An arginine on one strand of the cupin domain protein from Calidithermus roseus stands out in this binding site, a positive charge beside a stretch of hydrophobic side chains. The binder is a nanobody, numbered sequentially along its chain.

Target: MAKQSGVPSPRASGATLTQVMACRLEPGCNEVMTLTYRYLPDLHREAAVQPDGILSRVLHNEGGVRTVIFAFDAGQELTEHTASRPAIVQILSGTGTLKLGADELEARPGTWVYMPAGLVHAIRAESPLILLLTLLPKE

Starting nanobody: EVQLVESGGGLVQAGGSLRLSCVASGIKRMDAEMAWYRQPPGNERDWVATIEDPNTKYADSVKGRFTVSRDNAKNTLYLQMNSLEPEDTATYYCWDADLEIWGQGTLVTVSS

Predicted starting complex, target first:
């Protein structure tokens, strides 16, 4: 069981990376393993809606997990496509429509979606909309 | 609507240089992981270079000759290709890792 030993730096916004050192209790463990975490105190500070566009920003890409935040202006759309990795979409603010396979579903704050790899999906923002995409490891 | 468009390809003599551009439209990409791939005639698409600020990575075959960079203000990814060899002949594609989309490609032909 690892204990956290790092201290997040004080910053107005953005990611803080703190290392946590651990060594598992196994016969022959001779190395100190460095464990790191990512801490973002407020996801809403990581992306801002741009006029007549979509902004995206990578927040994390380690350990086989990739997290991207998207900010859509009203009326903006990512049209139908598939992804090679399973993914989770979470709506942080705003409203819109999610297309998931053949279904059209409401997007609103608190909406959570698991999408298997290969699922056709799309999103259209009806208001300014912020979503978080987490790409999971391939099977 | 969201598109990647490559440009800057053409015919060049061995030993020459080209700079490729990839402009993203319909989306502003901040600190995104993006890459260049190439597909030689009749072959599979091969990885060339990746940028994820501040890090860059290169295939062994292009290290020291190619440089990937970006200009966030212009929403443009670049590939500077120096000391070109006939083996560099390929269609070059821009790839956005987050959207998993490709550009349409720009052809580079290196003659001996």
């Amino acid at each position: 069981m690892a204990k956290q030993s790092g201290v997040p730096s004080p910053r107005a916004s953005g990611a803080t990376l703190t290392q946590v050192m651990a060594c598992r209790l196994e016969p022959g463990c001779n190395e100190v393993m460095t464990l790191t975490y990512r801490y973002l105190p407020d996801l809403h500070r990581e992306a801002a809606v741009q006029p007549d566009g979509i902004l995206s920003r990578v927040l994390h890409n380690e350990g086989g997990v990739r997290t991207v935040i998207f900010a859509f202006d009203a009326g903006q759309e990512l049209t139908e496509h598939t992804a090679s990795r399973p993914a989770i979409v979470q709506i942080l603010s705003g409203t819109g429509t999610l297309k998931l396979g053949a279904d059209e579903l409401e997007a609103r704050p608190g909406t959570w979606v698991y999408m298997p790899a290969g699922l056709v999906h799309a999103i259209r923002a009806e208001s300014p909309l912020i979503l978080l995409l987490t790409l999971l490891p391939k099977e | 609507e969201v598109q990647l468009v490559e440009s800057g390809g053409g015919l060049v003599q061995a030993g020459g240089s080209l700079r490729l551009s990839c402009v993203a439209s319909g989306i502003k990409r901040m600190d995104a992981e993006m890459a260049w791939y190439r597909q030689p005639p009749g072959n599979e698409r091969d990885w060339v270079a990746t940028i994820e600020d501040p890090n860059t990575k290169y295939a062994d075959s292009v290290k020291g000759r190619f440089t990937v960079s970006r200009d966030n203000a212009k929403n443009t990814l670049y590939l500077q290709m120096n000391s070109l060899e006939p083996e560099d002949t390929a269609t070059y594609y821009c790839w956005d890792a987050d959207l998993e989309i490709w550009g349409q490609g720009t052809l580079v032909t290196v003659s001996s």

All structures and binding outcomes here are computed predictions, and none has been measured.

That arginine is the target's R66. At the start, the binder's E33 and D98 form salt bridges with it, CDR1 runs along the target's I54 to R57 strand, and CDR3 reaches F70 and the loop bearing S84. Each candidate is compared with the reference, the best design so far. Mutations are always in the binder.

## Candidate 1

Problem: What does D98N+E100D do in CDR3?

Solution: Predicted affinity stays about the same, so the reference stands. N98 gives up the salt bridge to the target's R66 and hydrogen-bonds to S56. The shorter D100 keeps a hydrogen bond to S84 and packs against R85 and L135 instead of A83. The binder shifts, losing the bonds from its K28 and R29 to the target strand while its N-terminus gains bonds to the target's T79. These trades may cancel.

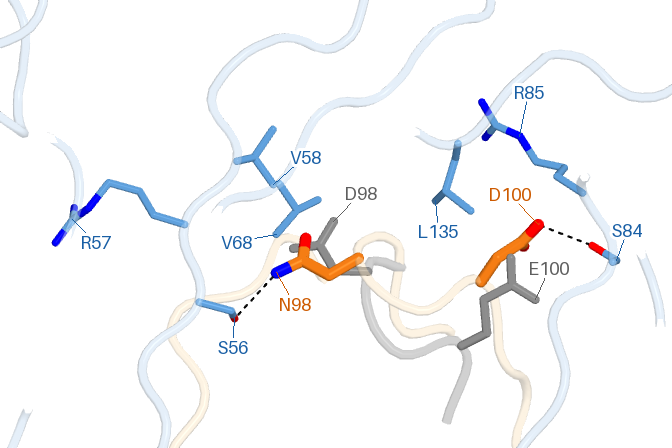
D98N+E100D near the target's S56, V68, S84 and R85, with old side chains gray, new ones orange and target residues blue. Dashes in these pictures mark polar contacts in a single prediction; the discussion ignores those that don't recur across predictions.

## Candidate 2

Problem: How does K28I in CDR1 fare?

Solution: There is no real change in predicted affinity, and the mutation is dropped. Like lysine, isoleucine pairs its backbone with that of the target's I54 and S56, an interaction that needs no particular side chain.

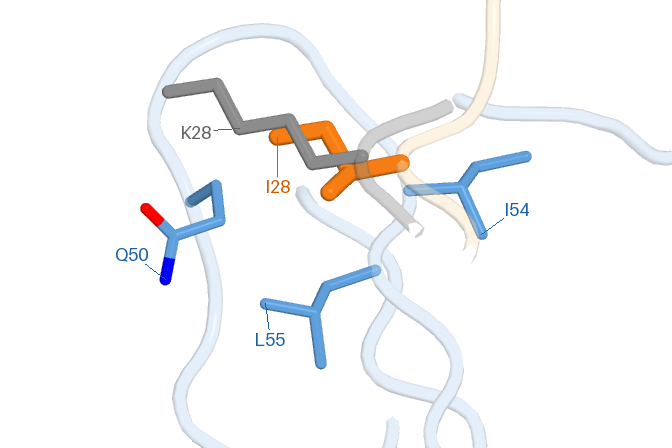
K28I beside the target's Q50, I54 and L55.

## Candidate 3

Problem: What about a small polar residue there, K28S?

Solution: Predicted affinity again holds level, and K28 stays. Serine preserves the same backbone bonds, and the binder's V2 picks up a contact with the target's L78 to no evident benefit.

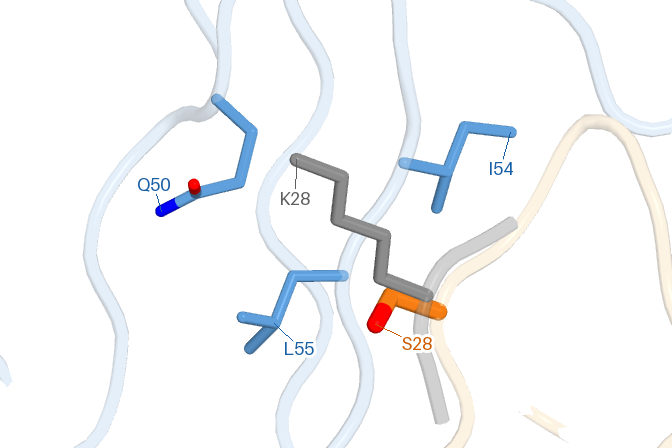
K28S with the target's Q50, I54 and L55.

## Candidate 4

Problem: What follows from A97F in CDR3?

Solution: The candidate ties with the reference in predicted affinity and is set aside. A97 only grazes the target's R66, and the phenylalanine ring finds no lasting partner. Elsewhere, the binder's V2 meets the target's L78, while its R29 lies close to the like-charged R66.

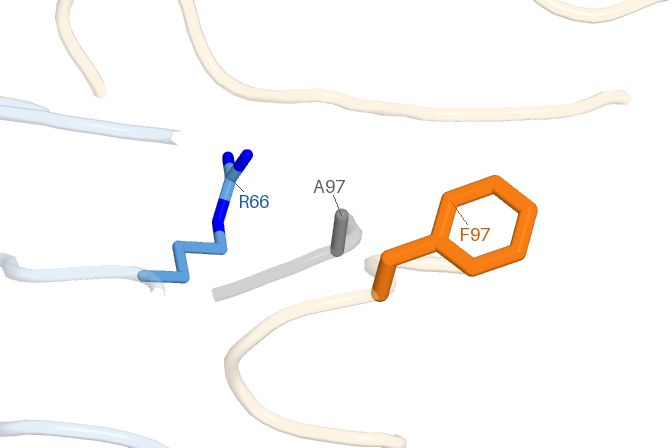
A97F near the target's R66.

## Candidate 5

Problem: What is the effect of R29K in CDR1?

Solution: Predicted affinity increases, making this the new reference. R29 hydrogen-bonds to the target's S56, whereas lysine hardly reaches it. The binder's D31 now packs against the target's V58, and V2 against L78. The gain may come from CDR1 settling differently, but the contacts do not clearly explain it.

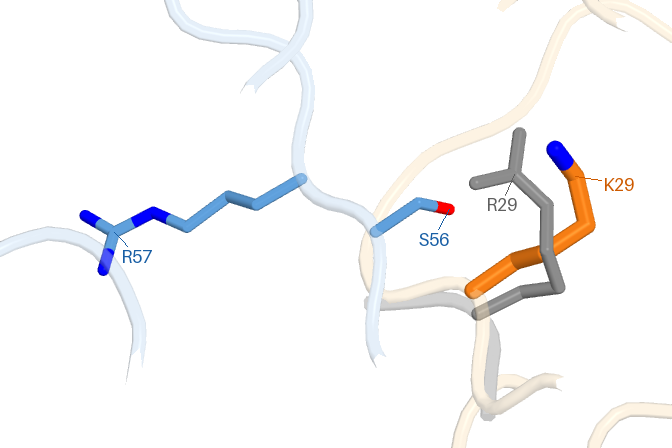
R29K beside the target's S56 and R57.

## Candidate 6

Problem: How does K28R+D98G, spanning CDR1 and CDR3, compare?

Solution: Predicted affinity decreases, and neither mutation is kept. Glycine loses the packing and salt bridge of D98 with the target's R66 and only brushes nearby residues. R28 keeps its backbone bond to I54 but loses S56 and L55. The pose moves, and the binder's E52 loses a hydrogen bond to the target's N61. Removing the side chain at 98 is a plausible cause, though R28 may share the blame.

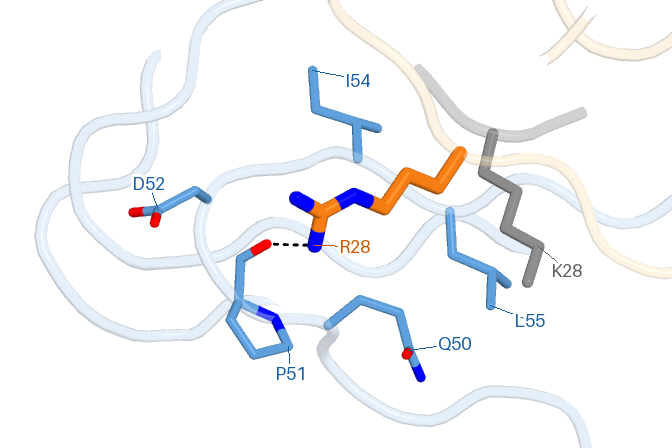
K28R near the target's Q50, D52, I54 and L55.

## Candidate 7

Problem: What happens with E100Q in CDR3?

Solution: The result is a decrease in predicted affinity, so E100 remains. Glutamine still hydrogen-bonds to the target's S84 and packs on A83, but no longer packs on S84. The binder's I27 leaves the target's F70, while D31 gains a bond to the V58 backbone. The lost charge may matter, since a carboxylate accepts hydrogen bonds strongly and the target's R85 is nearby.

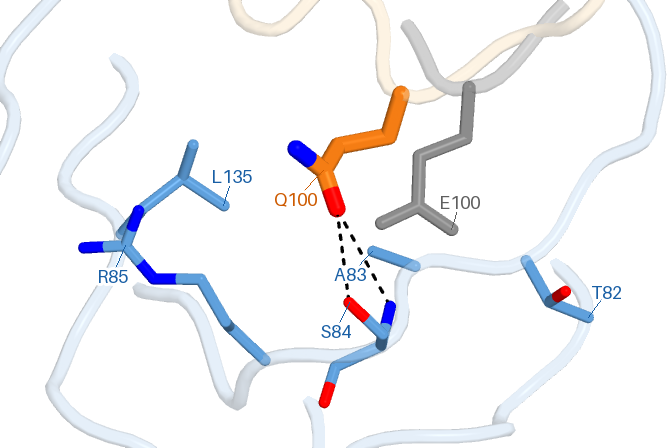
E100Q by the target's A83, S84 and R85.

## Candidate 8

Problem: What comes of E33W+E100V, in CDR1 and CDR3?

Solution: Predicted affinity decreases sharply, and the reference is unchanged. The complex cannot be modelled reliably, so the new contacts are unknown. Tryptophan cannot reproduce E33's salt bridge to the target's R66, nor valine E100's side-chain hydrogen bonds to S84. Either loss could be responsible.

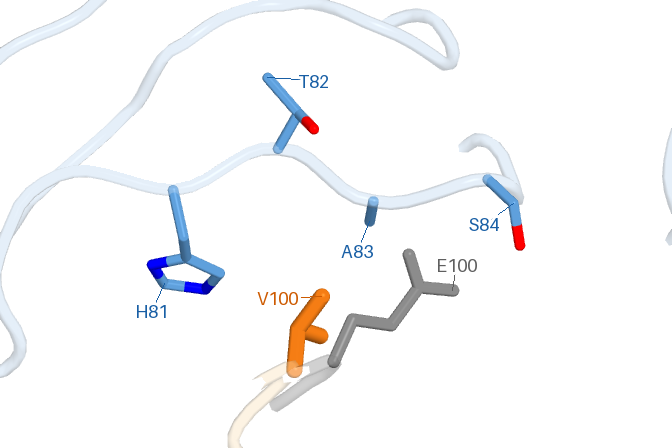
E100V, laid onto the earlier design's pose, near the target's H81, A83 and S84.

## Candidate 9

Problem: Where does K28F+E100L leave the design?

Solution: A large decrease in predicted affinity rules it out. No dependable binding pose emerges. Leucine removes the polar group that engages the target's S84, a likely cost, but the bulky F28 has not been tried alone and may contribute.

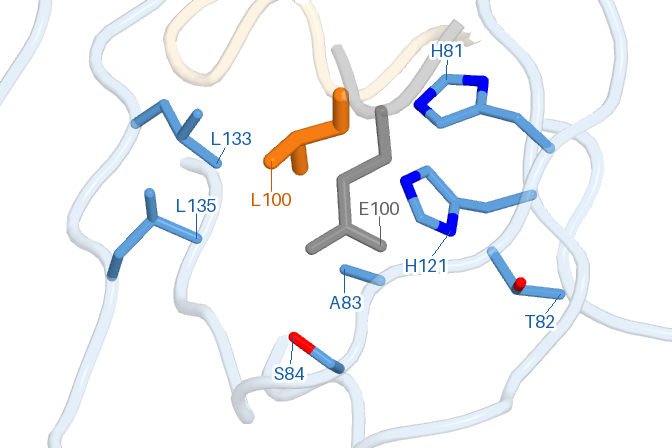
E100L with the target's H81, A83, S84 and L135.

## Candidate 10

Problem: What does M30I+D98I bring to CDR1 and CDR3?

Solution: Predicted affinity increases, and both mutations enter the reference. I30 keeps methionine's packing on the target's L55 and R57 and extends the backbone pairing from S56 to V58, fitting isoleucine's preference for strands. I98 gives up the salt bridge but packs on R66 and V68, a suitable surface for a hydrocarbon side chain. The binder's E33 also packs on R66, while D31 loses its packing on V58. The credit cannot be divided between the mutations.

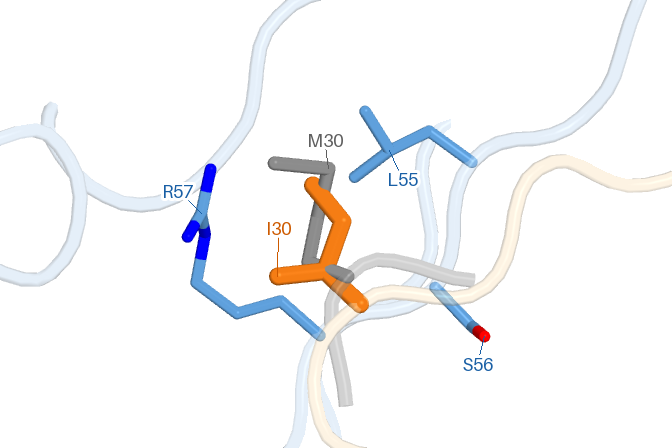
M30I against the target's L55, S56 and R57.

## Candidate 11

Problem: How does K28N perform in CDR1?

Solution: Predicted affinity is essentially unchanged, so lysine stays. Asparagine retains the backbone pairing and trades packing on the target's L55 for a hydrogen bond to Q50, apparently an even exchange.

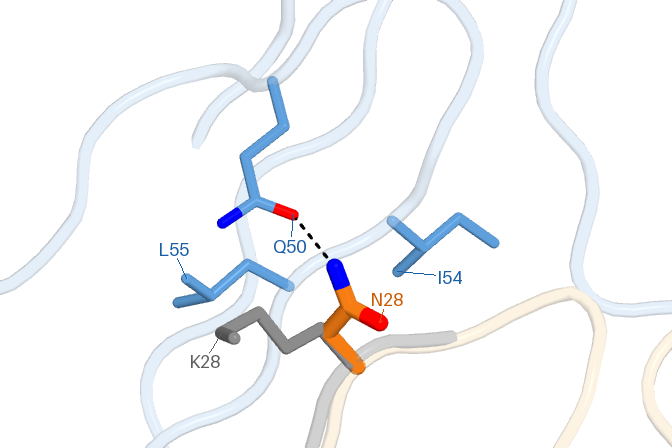
K28N near the target's Q50, I54 and L55.

## Candidate 12

Problem: And K28T, at the same position?

Solution: This too leaves predicted affinity about where it is, and it is not adopted. Threonine loses the packing on the target's L55 but keeps the backbone bonds to I54 and S56, which seem to be what counts here.

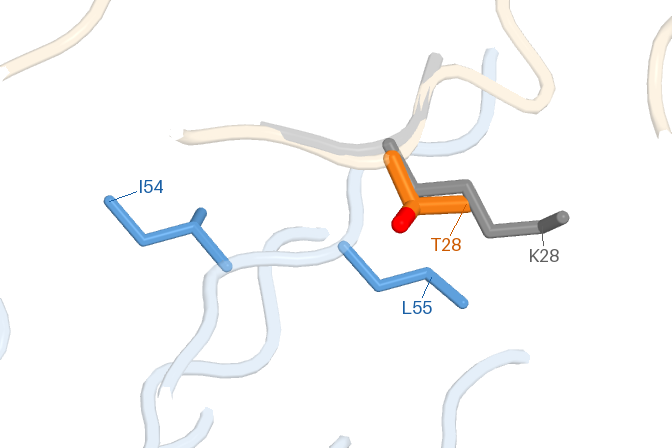
K28T beside the target's I54 and L55.

## Candidate 13

Problem: What results from K29S+E33Q in CDR1?

Solution: Predicted affinity holds steady, as does the reference. S29 hydrogen-bonds to the target's S56, which lysine scarcely contacts. Q33 replaces the salt bridge and packing at R66 with a hydrogen bond. One change may offset the other, or both may matter little.

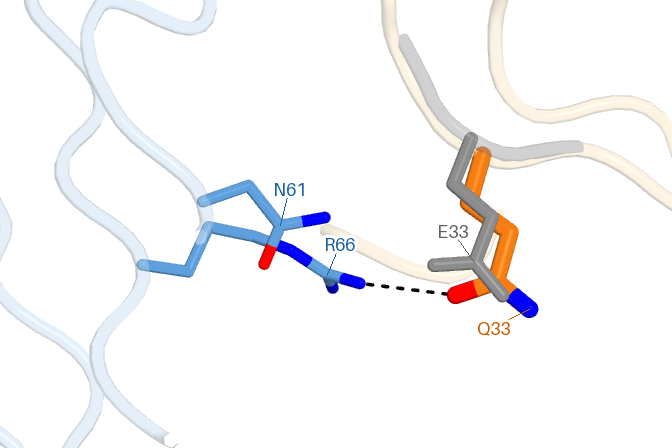
E33Q with the target's N61 and R66.

## Candidate 14

Problem: How does D31E+E52P, in CDR1 and CDR2, turn out?

Solution: Predicted affinity decreases steeply, and both mutations are discarded. The binder cannot be placed with confidence. D31 has only slight contact with the target's V58, whereas E52 hydrogen-bonds to N61. Proline cannot make that side-chain bond and may distort CDR2, so it is the likelier cause, though it is not tested alone.

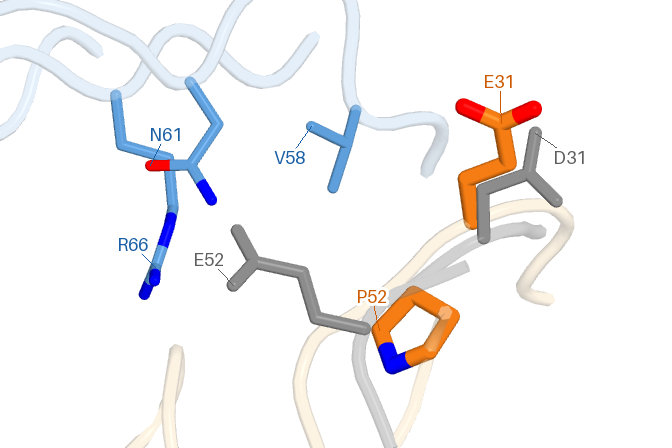
D31E+E52P, laid onto the earlier design's pose, near the target's V58, N61 and R66.

## Candidate 15

Problem: What does A97D do in CDR3?

Solution: Predicted affinity increases greatly, and the candidate becomes the reference. Where alanine merely skims the target's R66, D97 forms a salt bridge and a backbone hydrogen bond with it. The binder's E33 also gains packing on V58 and a hydrogen bond to N61. Since phenylalanine brings no gain here, complementary charge probably matters more than size.

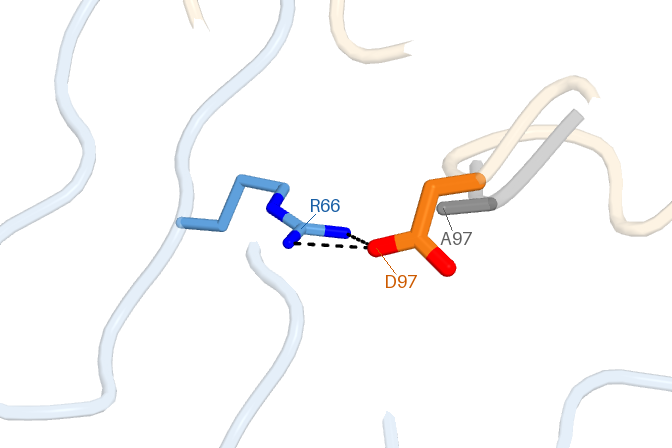
A97D beside the target's R66.

## Candidate 16

Problem: What is the effect of shortening a CDR2 acid with E52D?

Solution: Predicted affinity decreases, so E52 is retained. In the current reference, glutamate both hydrogen-bonds to the target's N61 and forms a salt bridge with R66. Aspartate keeps only the bond to N61, probably for lack of reach. The binder's E33 also loses its packing on V58.

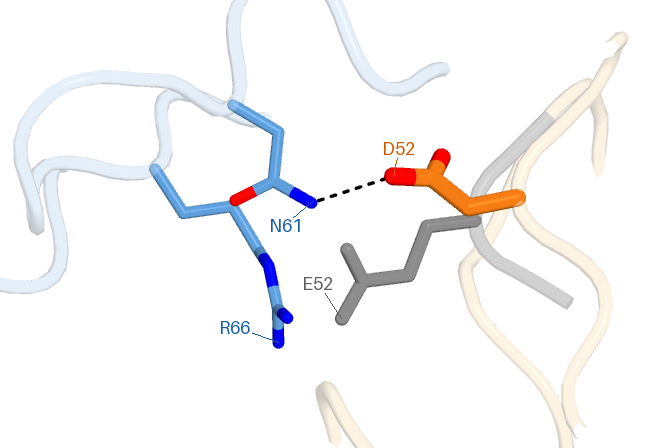
E52D near the target's N61 and R66.

## Candidate 17

Problem: How does K28I+L99F, in CDR1 and CDR3, fare?

Solution: There is a large decrease in predicted affinity, and the reference stands. I28 keeps the backbone pairing and adds packing on the target's L55, while F99 contacts F70 and L78 just as leucine does. Farther off, the binder's E52 loses its salt bridge to R66 and E33 its packing on V58. K28I alone is neutral in an earlier design, so the larger ring at 99 is the suspect, perhaps by nudging the binder out of position.

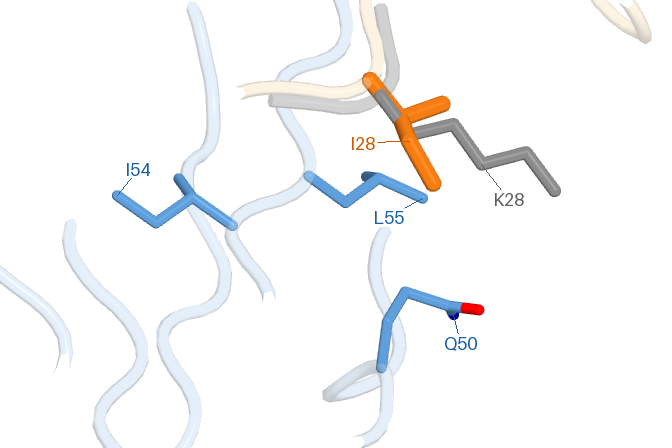
K28I with the target's Q50, I54 and L55.

## What the target favors

The best design is candidate 15, which carries R29K+M30I+A97D+D98I and has a far higher predicted affinity than the start, with a confidently modelled interface.

Final nanobody: EVQLVESGGGLVQAGGSLRLSCVASGIKKIDAEMAWYRQPPGNERDWVATIEDPNTKYADSVKGRFTVSRDNAKNTLYLQMNSLEPEDTATYYCWDDILEIWGQGTLVTVSS

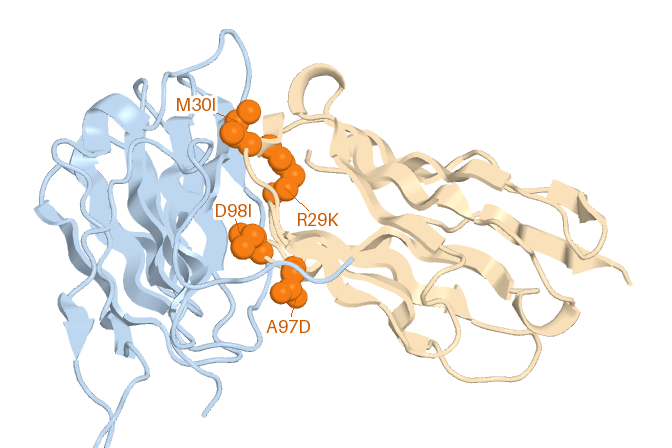
The whole final complex, with the target pale blue, the binder pale orange and side chains that differ from the start as orange spheres.

The predictions favor acidic side chains around the target's R66: aspartate at binder position 97 and glutamates at 33 and 52, which also hydrogen-bond to N61. Length appears important at 52, while glutamine at 33 is tolerated alongside K29S in an earlier design. At the S84 loop, they favor keeping an acid at binder position 100.

Along the target's I54 to V58 strand, the favored arrangement is backbone pairing through binder positions 28 and 30. Position 28 accepts lysine, isoleucine, serine, asparagine or threonine, and lysine does better than arginine at 29. Aliphatic side chains supply the packing: I27 on the target's I54 and F70, I30 on L55 and R57, I98 on R66 and V68, and L99 on F70 and L78.

The predictions argue against shortening E52 or neutralizing E100. On the weaker evidence of paired mutations, they also disfavor hydrophobic residues at 33 or 100, proline at 52, glycine at 98 and phenylalanine at 99.